Substitutions in a nanobody against a Spirosoma CheY-like domain

The target is a CheY chemotaxis protein or CheY-like receiver domain from Spirosoma.

Target sequence: MRKKKILVVDDRDDQWTLIRAAMASSMPDTEAVWVRNPNQALDYLHAQSERQLPNLILLDLYLPGRDDGWQCLEAIKQSKVSHLLPIVIFSHSDLKEDVKGSYDLGCSSYLVKSSDPRQWLDYFTVLHNFWWQISTLPPKPFY

Starting nanobody, numbered sequentially along the chain: EVQLVESGGGVVQPGGSLRLSCVASRINFAFNAFAWYRQTPGNQRDWLATIGFFGITNYADSVKGRFTVSRDNAKNTVYLQMNSLRPEDTALYYCRDGTRGYWGQGTLVTVSS

Predicted complex (target, then binder):
């Protein structure tokens, strides 16, 4: 499958609306799939065939609390169908314990949401450019 | 198993600069995050900076503005550029992979006049 797919886990409609708009602008060749909570995220992932899995999971840390986001991260990392998927935290929190703790639990990147959602476009532009760079690299044996 | 090898440490005067390297092997480098830590005798390792798999960085307040983490995926290498070095930056510097949490052996940085 050539079209990239991102699973967005966020419990707020207003955040999803902004994320969808930013992705449509910066990543027009990427499909965004929205779920509202950890259980829906796991259900979605377990319903996918291997070729239908998302390429990346964008995970809000506070779902509504940090422990909910950390439990979601751990559950995805323990799942045999999804444990290798990159998980990117996308959170308003810039607390150092939240950043360090999320990396300790195995997230692949931690993005701090700025107060101005127009600045989120920069993150999605950088991610989009990364997709193009990785598509030109030789395959890795441990991927 | 993952191997992480730090290099580039040395002795430098206050105000000076050093660039540390961490070469990673036996890992899918492109989709992994990497972090730099440092340790002084008798203390826990202090987190300094992390770089995510597509280049987004996070810094501890103690080094923000002076240290820059970067990565070169073609060379499987993570860098720590350290500017405006102070005597309190004297430490053993480690890189750590984000997927499995392996540590390198460390490289020593000494800042003294």
């Amino acid at each position: 499958m050539r079209k990239k797919k991102i699973l967005v886990v966020d419990d707020r409609d207003d955040q999803w609306t902004l994320i969808r708009a930013a992705m449509a602008s910066s990543m027009p060749d990427t499909e965004a799939v929205w779920v509202r909570n950890p259980n829906q995220a796991l259900d979605y992932l377990h319903a996918q065939s291997e070729r239908q899995l998302p390429n990346l999971i964008l995970l809000d840390l506070y779902l509504p609390g940090r422990d909910d986001g950390w439990q979601c991260l751990e559950a995805i990392k323990q799942s045999k169908v999804s444990h290798l998927l990159p998980i990117v935290i996308f959170s308003h929190s810039d607390l150092k314990e939240d950043v360090k703790g999320s990396y300790d639990l195995g997230c692949s990147s931690y993005l701090v949401k700025s107060s101005d959602p127009r600045q989120w476009l920069d993150y999605f532009t950088v991610l989009h450019n990364f997709w193009w760079q990785i598509s030109t690299l030789p395959p890795k044996p441990f991927y | 198993e993952v191997q992480l090898v730090e290099s580039g440490g040395g002795v430098v005067q206050p105000g000076g600069s050093l660039r540390l390297s961490c070469v990673a092997s036996r890992i899918n480098f492109a989709f992994n995050a990497f972090a730099w830590y440092r340790q002084t005798p008798g203390n826990q390792r202090d987190w300094l900076a992390t770089i995510g798999f597509f280049g987004i960085t996070n810094y501890a307040d103690s080094v923000k503005g002076r240290f820059t983490v970067s990565r070169d995926n073609a060379k499987n290498t993570v860098y720590l550029q350290m500017n405006s070095l102070r005597p309190e930056d004297t430490a053993l510097y480690y890189c750590r992979d984000g997927t499995r949490g392996y540590w390198g052996q460390g490289t020593l940085v000494t800042v003294s006049s």

All structures and binding outcomes here are computed, not measured.

What does N28Q/G52A do to the starting nanobody?

Result: Predicted affinity is far lower. Asn28 in CDR1 only grazes target Phe142, while Gly52 in CDR2 lies lightly against target Tyr103, Ser108 and Ser109. Both substitutions add bulk, but the mutant has no reliable pose to show which matters. The starting design remains the incumbent, the best so far.

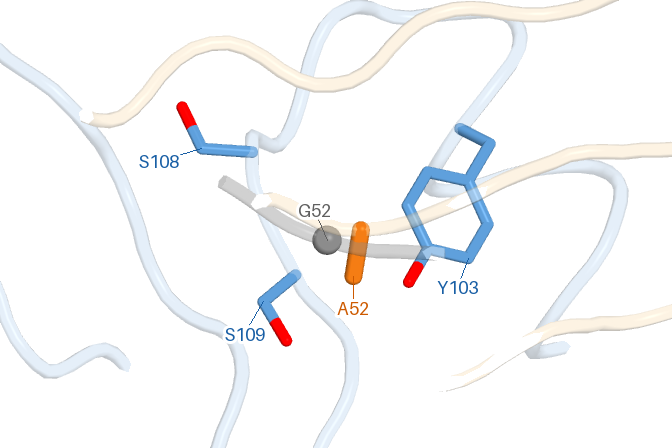
G52A beside target Tyr103, Ser108 and Ser109, with the old side chain gray, the new one orange and target residues blue. The close-ups each come from a single predicted structure, whose polar contacts are dashed; only those that persist from model to model count as bonds in the text.

How does I27Y/I56V compare?

Result: It ranks lower and is dropped. Ile27 in CDR1 has no consistent target contact, whereas Ile56 in CDR2 rests on target Leu111 and Tyr123. The shorter valine may cover that patch less well, though the pose is uncertain and Tyr27 could also be responsible.

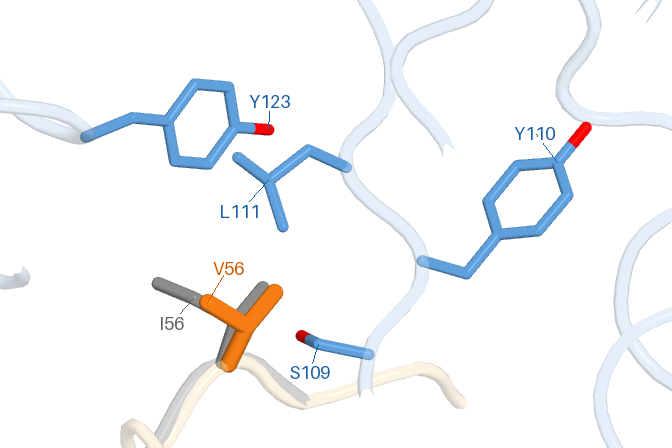
I56V overlaid on the earlier pose, near target Leu111 and Tyr123.

What happens with N28I/F53M?

Result: The pair is predicted to strengthen binding and becomes the incumbent. Ile28 makes no lasting contact in this model. In CDR2, Met53 keeps phenylalanine's backbone hydrogen bond to target Ser108 and its packing on Pro86, Ser108 and Phe130, but gives up Leu56, Val88, Ser109 and Leu127. Binder Ile56 and Asn58 also lose contacts, so a larger interface does not explain the gain.

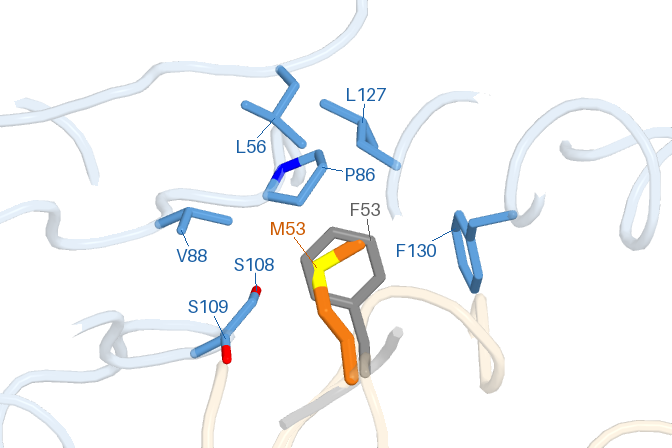
F53M among target Leu56, Pro86, Val88, Ser108, Leu127 and Phe130.

What if M53F restores the ring while Ile28 stays?

Result: This mutant scores below the incumbent, so Met53 is kept. Phe53 retains the backbone bond and reaches target Leu127, but loses Pro86, while neighboring binder Phe54 loses target Phe130. This comparison isolates position 53, and suggests that flexible methionine fits the hydrophobic patch better than a rigid ring.

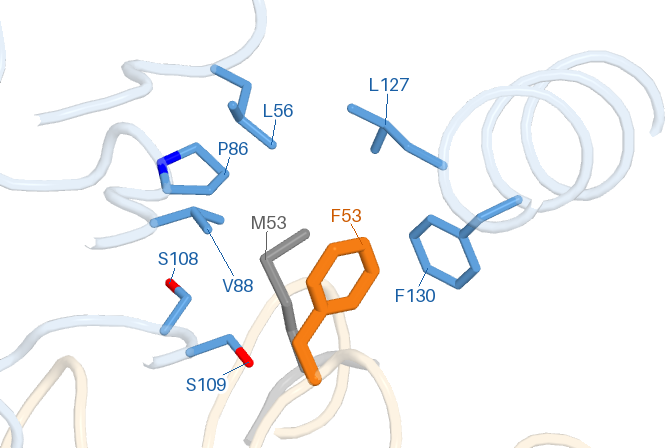
M53F near target Pro86, Ser108, Leu127 and Phe130.

How does A33F/F54N fare?

Result: It is computed to be strongly unfavorable and is discarded. Ala33 in CDR1 sits against target Tyr103 and Ser108, and Phe54 in CDR2 covers target Val88, Ser109, Leu111, Leu127 and Phe130. No dependable pose emerges. Crowding at 33, a polar amide on a largely hydrophobic surface at 54, or both could account for this.

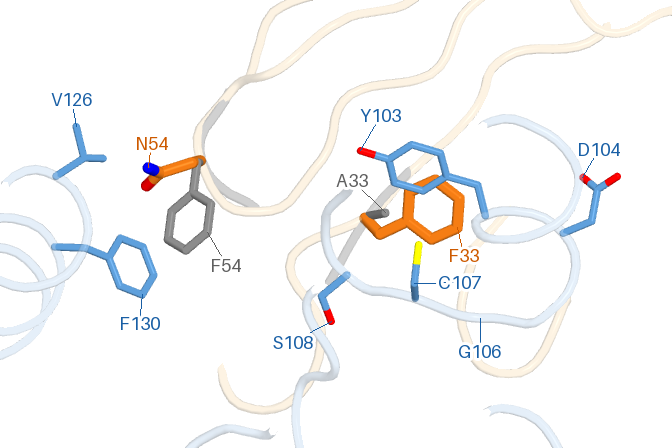
A33F/F54N overlaid on the earlier pose, near target Tyr103, Ser108, Val126 and Phe130.

What is the effect of G52D alone?

Result: Predicted affinity is lower, and the incumbent stands. Where glycine only brushes target Tyr103 and Ser108, aspartate packs against Tyr103 and Ser109 and hydrogen bonds to both. The new contacts do not explain the loss; one possibility is that they fail to repay the cost of stripping water from a carboxylate.

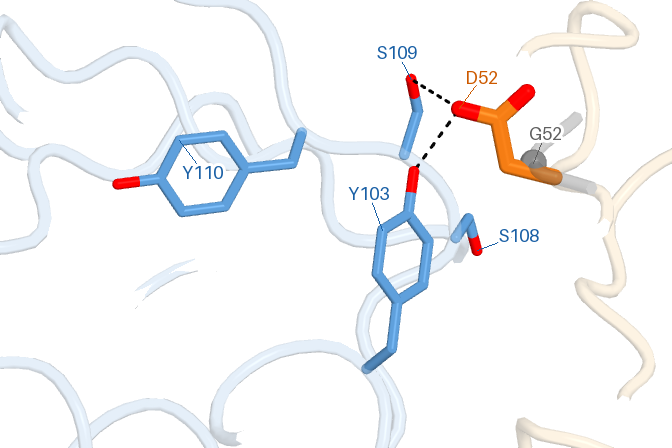
G52D beside target Tyr103, Ser108, Ser109 and Tyr110.

And the combination F31I/G52D?

Result: It ranks far lower than the incumbent and is set aside. Asp52 forms the same hydrogen bonds. In CDR1, Ile31 preserves phenylalanine's backbone bond to target Ser108 and its packing on Pro86, Phe130 and Ile134, but loses Trp131. The drop exceeds that for G52D alone, suggesting that the smaller side chain carries a cost in this setting.

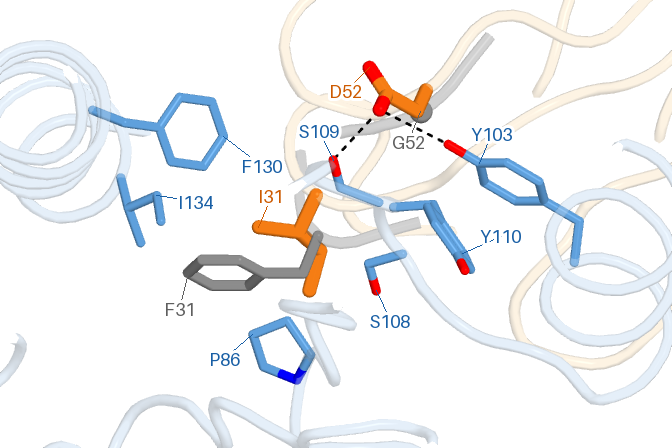
F31I/G52D with target Pro86, Tyr103, Ser109, Phe130 and Ile134.

What does T99R do in CDR3?

Result: The mutant scores above the incumbent and replaces it. Threonine just reaches target Lys77 and His83; arginine extends to Leu84 and Gly106 as well. Its length and hydrogen bond donors may suit the exposed backbone of these loops, but such faint contacts offer only a partial explanation.

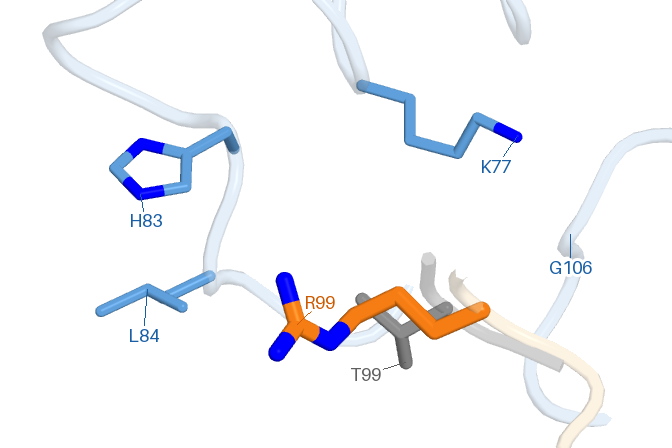
T99R near target Lys77, His83, Leu84 and Gly106.

How does G52D/F54L compare?

Result: Predicted affinity is higher, and both substitutions are carried forward. Asp52 replaces glycine's light contacts with hydrogen bonds to target Tyr103 and Ser109. Leu54 gives up Val88 but keeps the ring's other partners on the target: Ser109, Leu111, Val126, Leu127 and Phe130. Binder Arg99 now packs against target Lys77 and hydrogen bonds to the Leu85 backbone.

Since G52D alone was unfavorable earlier, the smaller leucine may let the loop accommodate aspartate. However, F54L is not tested alone, and Arg99 is also new since that comparison.

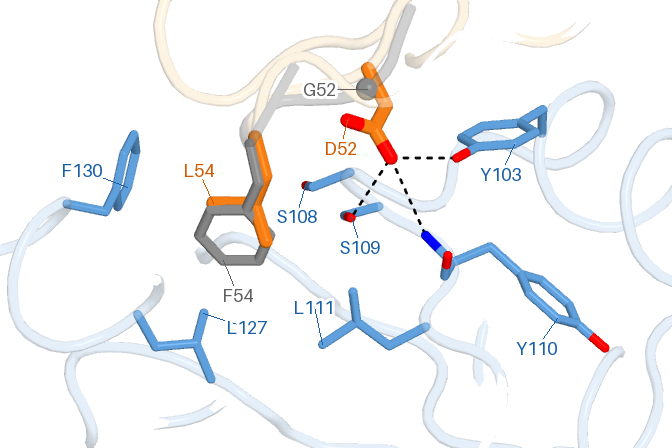
G52D/F54L with target Tyr103, Ser109, Leu111, Leu127 and Phe130.

What comes of D52P/L54K?

Result: The pair is predicted to weaken binding greatly and is not kept. The model cannot place this mutant with confidence. Proline lacks the groups that bond Asp52 to target Tyr103 and Ser109, and lysine brings a charge to the hydrophobic patch that Leu54 covers. Either could be costly.

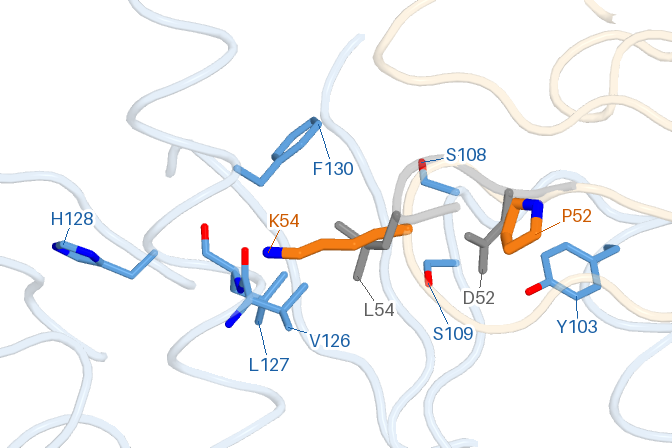
D52P/L54K overlaid on the earlier pose, near target Tyr103, Ser109, Leu127 and Phe130.

Where does A33L/L54R rank?

Result: Far below the incumbent, which stays. With no trustworthy pose, the reasons are inferred: leucine may be too large where Ala33 meets target Tyr103, and arginine is a poor chemical match for target Leu111, Val126, Leu127 and Phe130 around Leu54.

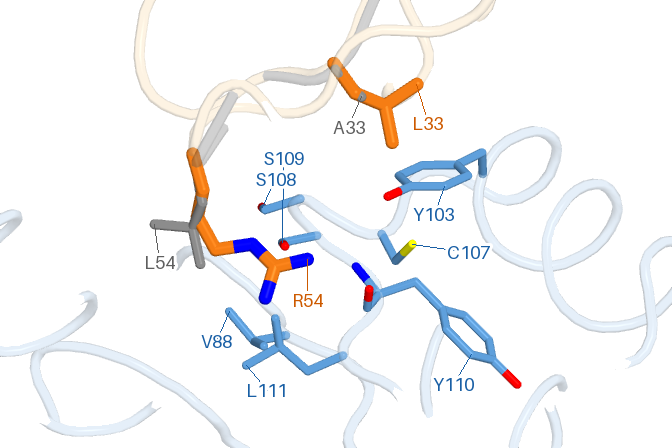
A33L/L54R overlaid on the earlier pose, near target Val88, Tyr103, Ser109 and Leu111.

What does F31I do by itself?

Result: It scores about level with the incumbent, and Phe31 is retained. Isoleucine keeps target Pro86 and the backbone bond to Ser108 but loses Phe130 and Ile134, while binder Leu54 loses target Leu111. The contacts do not explain why this costs so little. Set beside F31I/G52D, the outcome suggests that the ring's value depends on the rest of the binder.

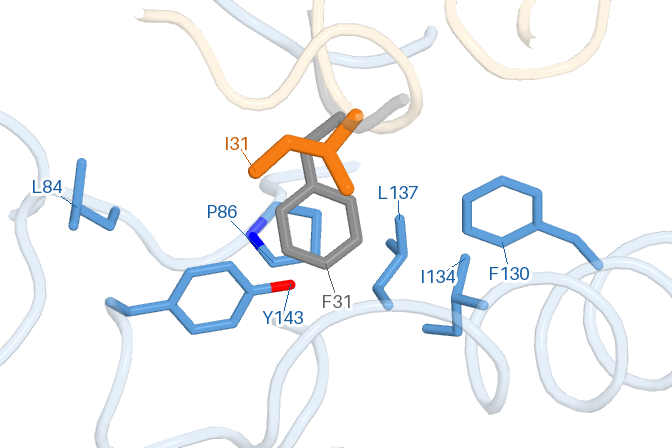
F31I near target Leu84, Pro86, Phe130 and Ile134.

How is D52N/L54I received?

Result: Predicted affinity is much lower, and the pair is dropped. Both changes are conservative, yet the pose becomes uncertain. Asparagine swaps an acceptor oxygen for a donor group beside target Tyr103 and Ser109, and isoleucine branches nearer the backbone than the leucine lying on target Leu111 and Phe130. This stretch of CDR2 may need precise geometry, though the effects cannot be separated.

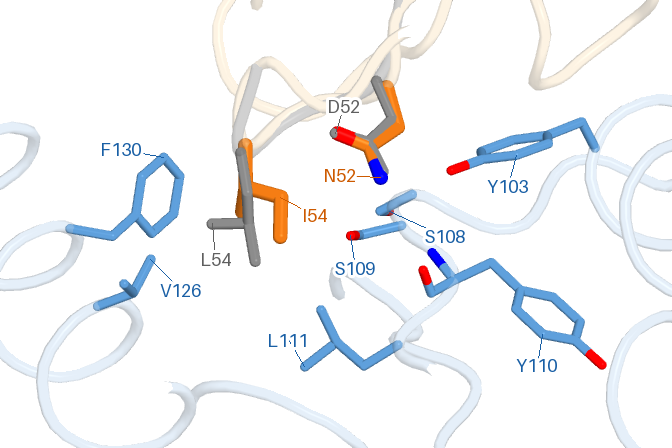
D52N/L54I overlaid on the earlier pose, near target Tyr103, Ser109, Leu111 and Phe130.

What follows from T50I/M53K in CDR2?

Result: It is computed to be highly unfavorable, leaving the incumbent in place. Thr50 rests on target Tyr103, and Met53 on target Pro86, Ser108 and Phe130. The mutant yields no convincing pose. Lysine is flexible like methionine, but its charged tip probably suits this nonpolar site poorly; the bulkier Ile50 may also contribute.

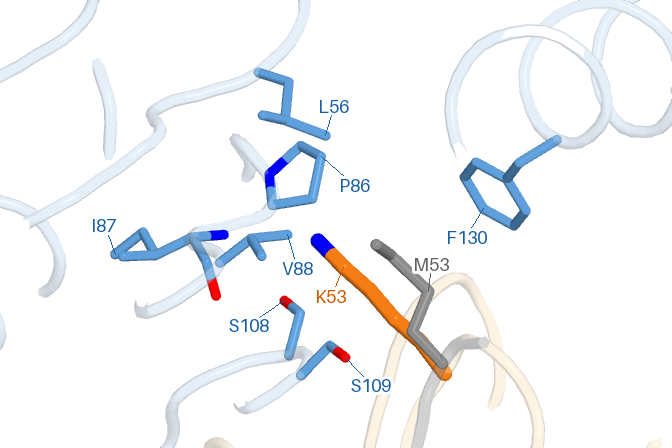
M53K overlaid on the earlier pose, among target Leu56, Pro86, Val88 and Phe130.

What about F31I/D52E?

Result: The mutant ranks far lower and is discarded. Its pose is unreliable, so the fate of Phe31's packing and Asp52's bonds is unknown. Because F31I alone is roughly neutral on this incumbent, glutamate is the likelier cause, alone or together with Ile31. Its extra methylene may carry the carboxylate past target Tyr103 and Ser109.

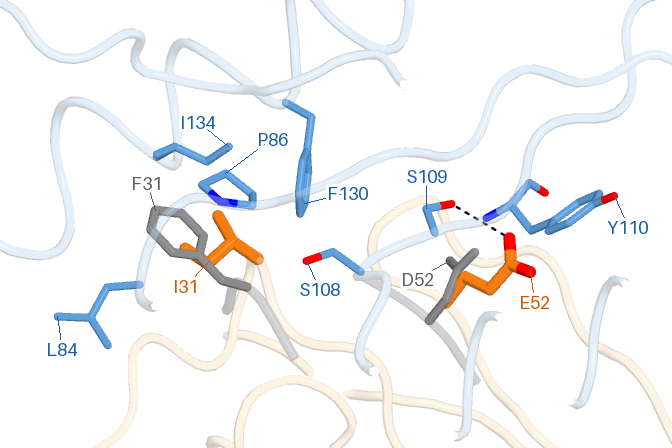
F31I/D52E near target Pro86, Ser108, Ser109, Phe130 and Ile134.

How does G98F/R99M in CDR3 compare?

Result: It is predicted to weaken binding sharply and is not adopted. Phe98 packs against target Tyr103 and Asp104, which glycine only skims. Met99, however, loses arginine's packing and backbone bond with target Lys77, along with its hydrogen bonds to the backbone of His83 and Leu85. Binder Arg96 gains a salt bridge to target Asp104, but binder Ile28, Trp47 and Met53 each lose packing. The missing arginine bonds or a shift forced by the new ring could explain the drop.

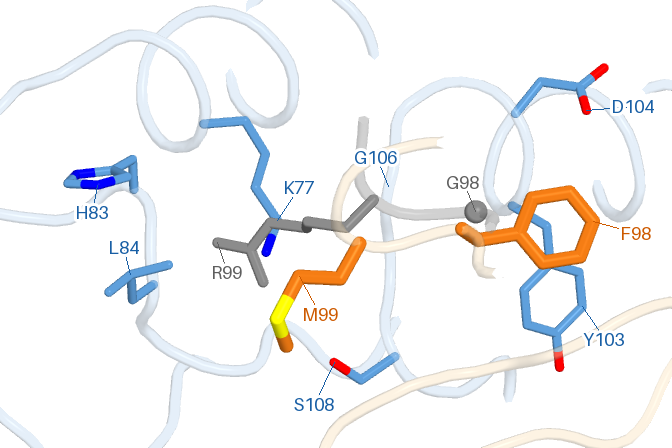
G98F/R99M with target Lys77, His83, Leu84, Tyr103 and Asp104.

The best design overall carries N28I/G52D/F53M/F54L/T99R. It ranks far higher than the start, and its interface is predicted with confidence.

Its sequence: EVQLVESGGGVVQPGGSLRLSCVASRIIFAFNAFAWYRQTPGNQRDWLATIDMLGITNYADSVKGRFTVSRDNAKNTVYLQMNSLRPEDTALYYCRDGRRGYWGQGTLVTVSS

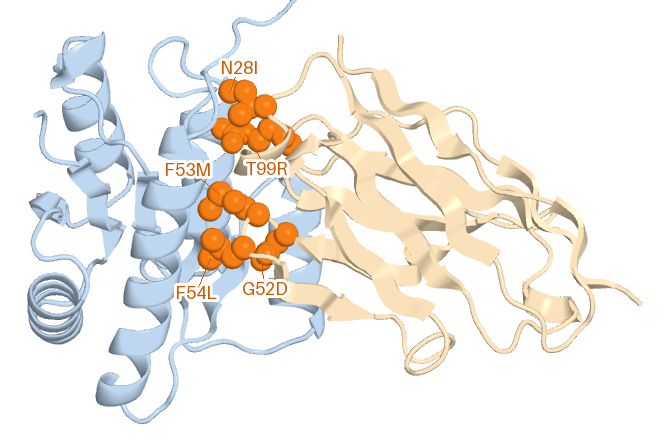
The whole final complex, with the target pale blue, the binder pale orange and side chains that differ from the start as orange spheres.

What does this target want from a binder?

The predictions favor nonpolar side chains on the target surface running from Pro86 to Leu111, Val126, Leu127, Phe130 and Ile134. Binder Met53 and Leu54 cover much of it, with methionine preferred over phenylalanine at 53. Phe31 completes the cover, although isoleucine is tolerated there in the best design. The backbones of binder residues 31 and 53 both hydrogen bond to target Ser108.

Around this core, the models favor Asp52 bonding to target Tyr103 and Ser109, but only in the design that also has Leu54 and Arg99. They favor a long hydrogen bond donor, Arg99, against the backbone of target His83 and Leu85. Compact Ala33 and Thr50 meet target Tyr103, while binder Ile28 and framework Trp47 rest on target Leu84 and Lys100, respectively.

The predictions argue against positive charge at binder positions 53 and 54, a polar amide at 54, bulk at 33 and replacing Asp52 even with a close relative. These warnings all come from paired substitutions, so each is less certain than the preferences for Met53 and Arg99.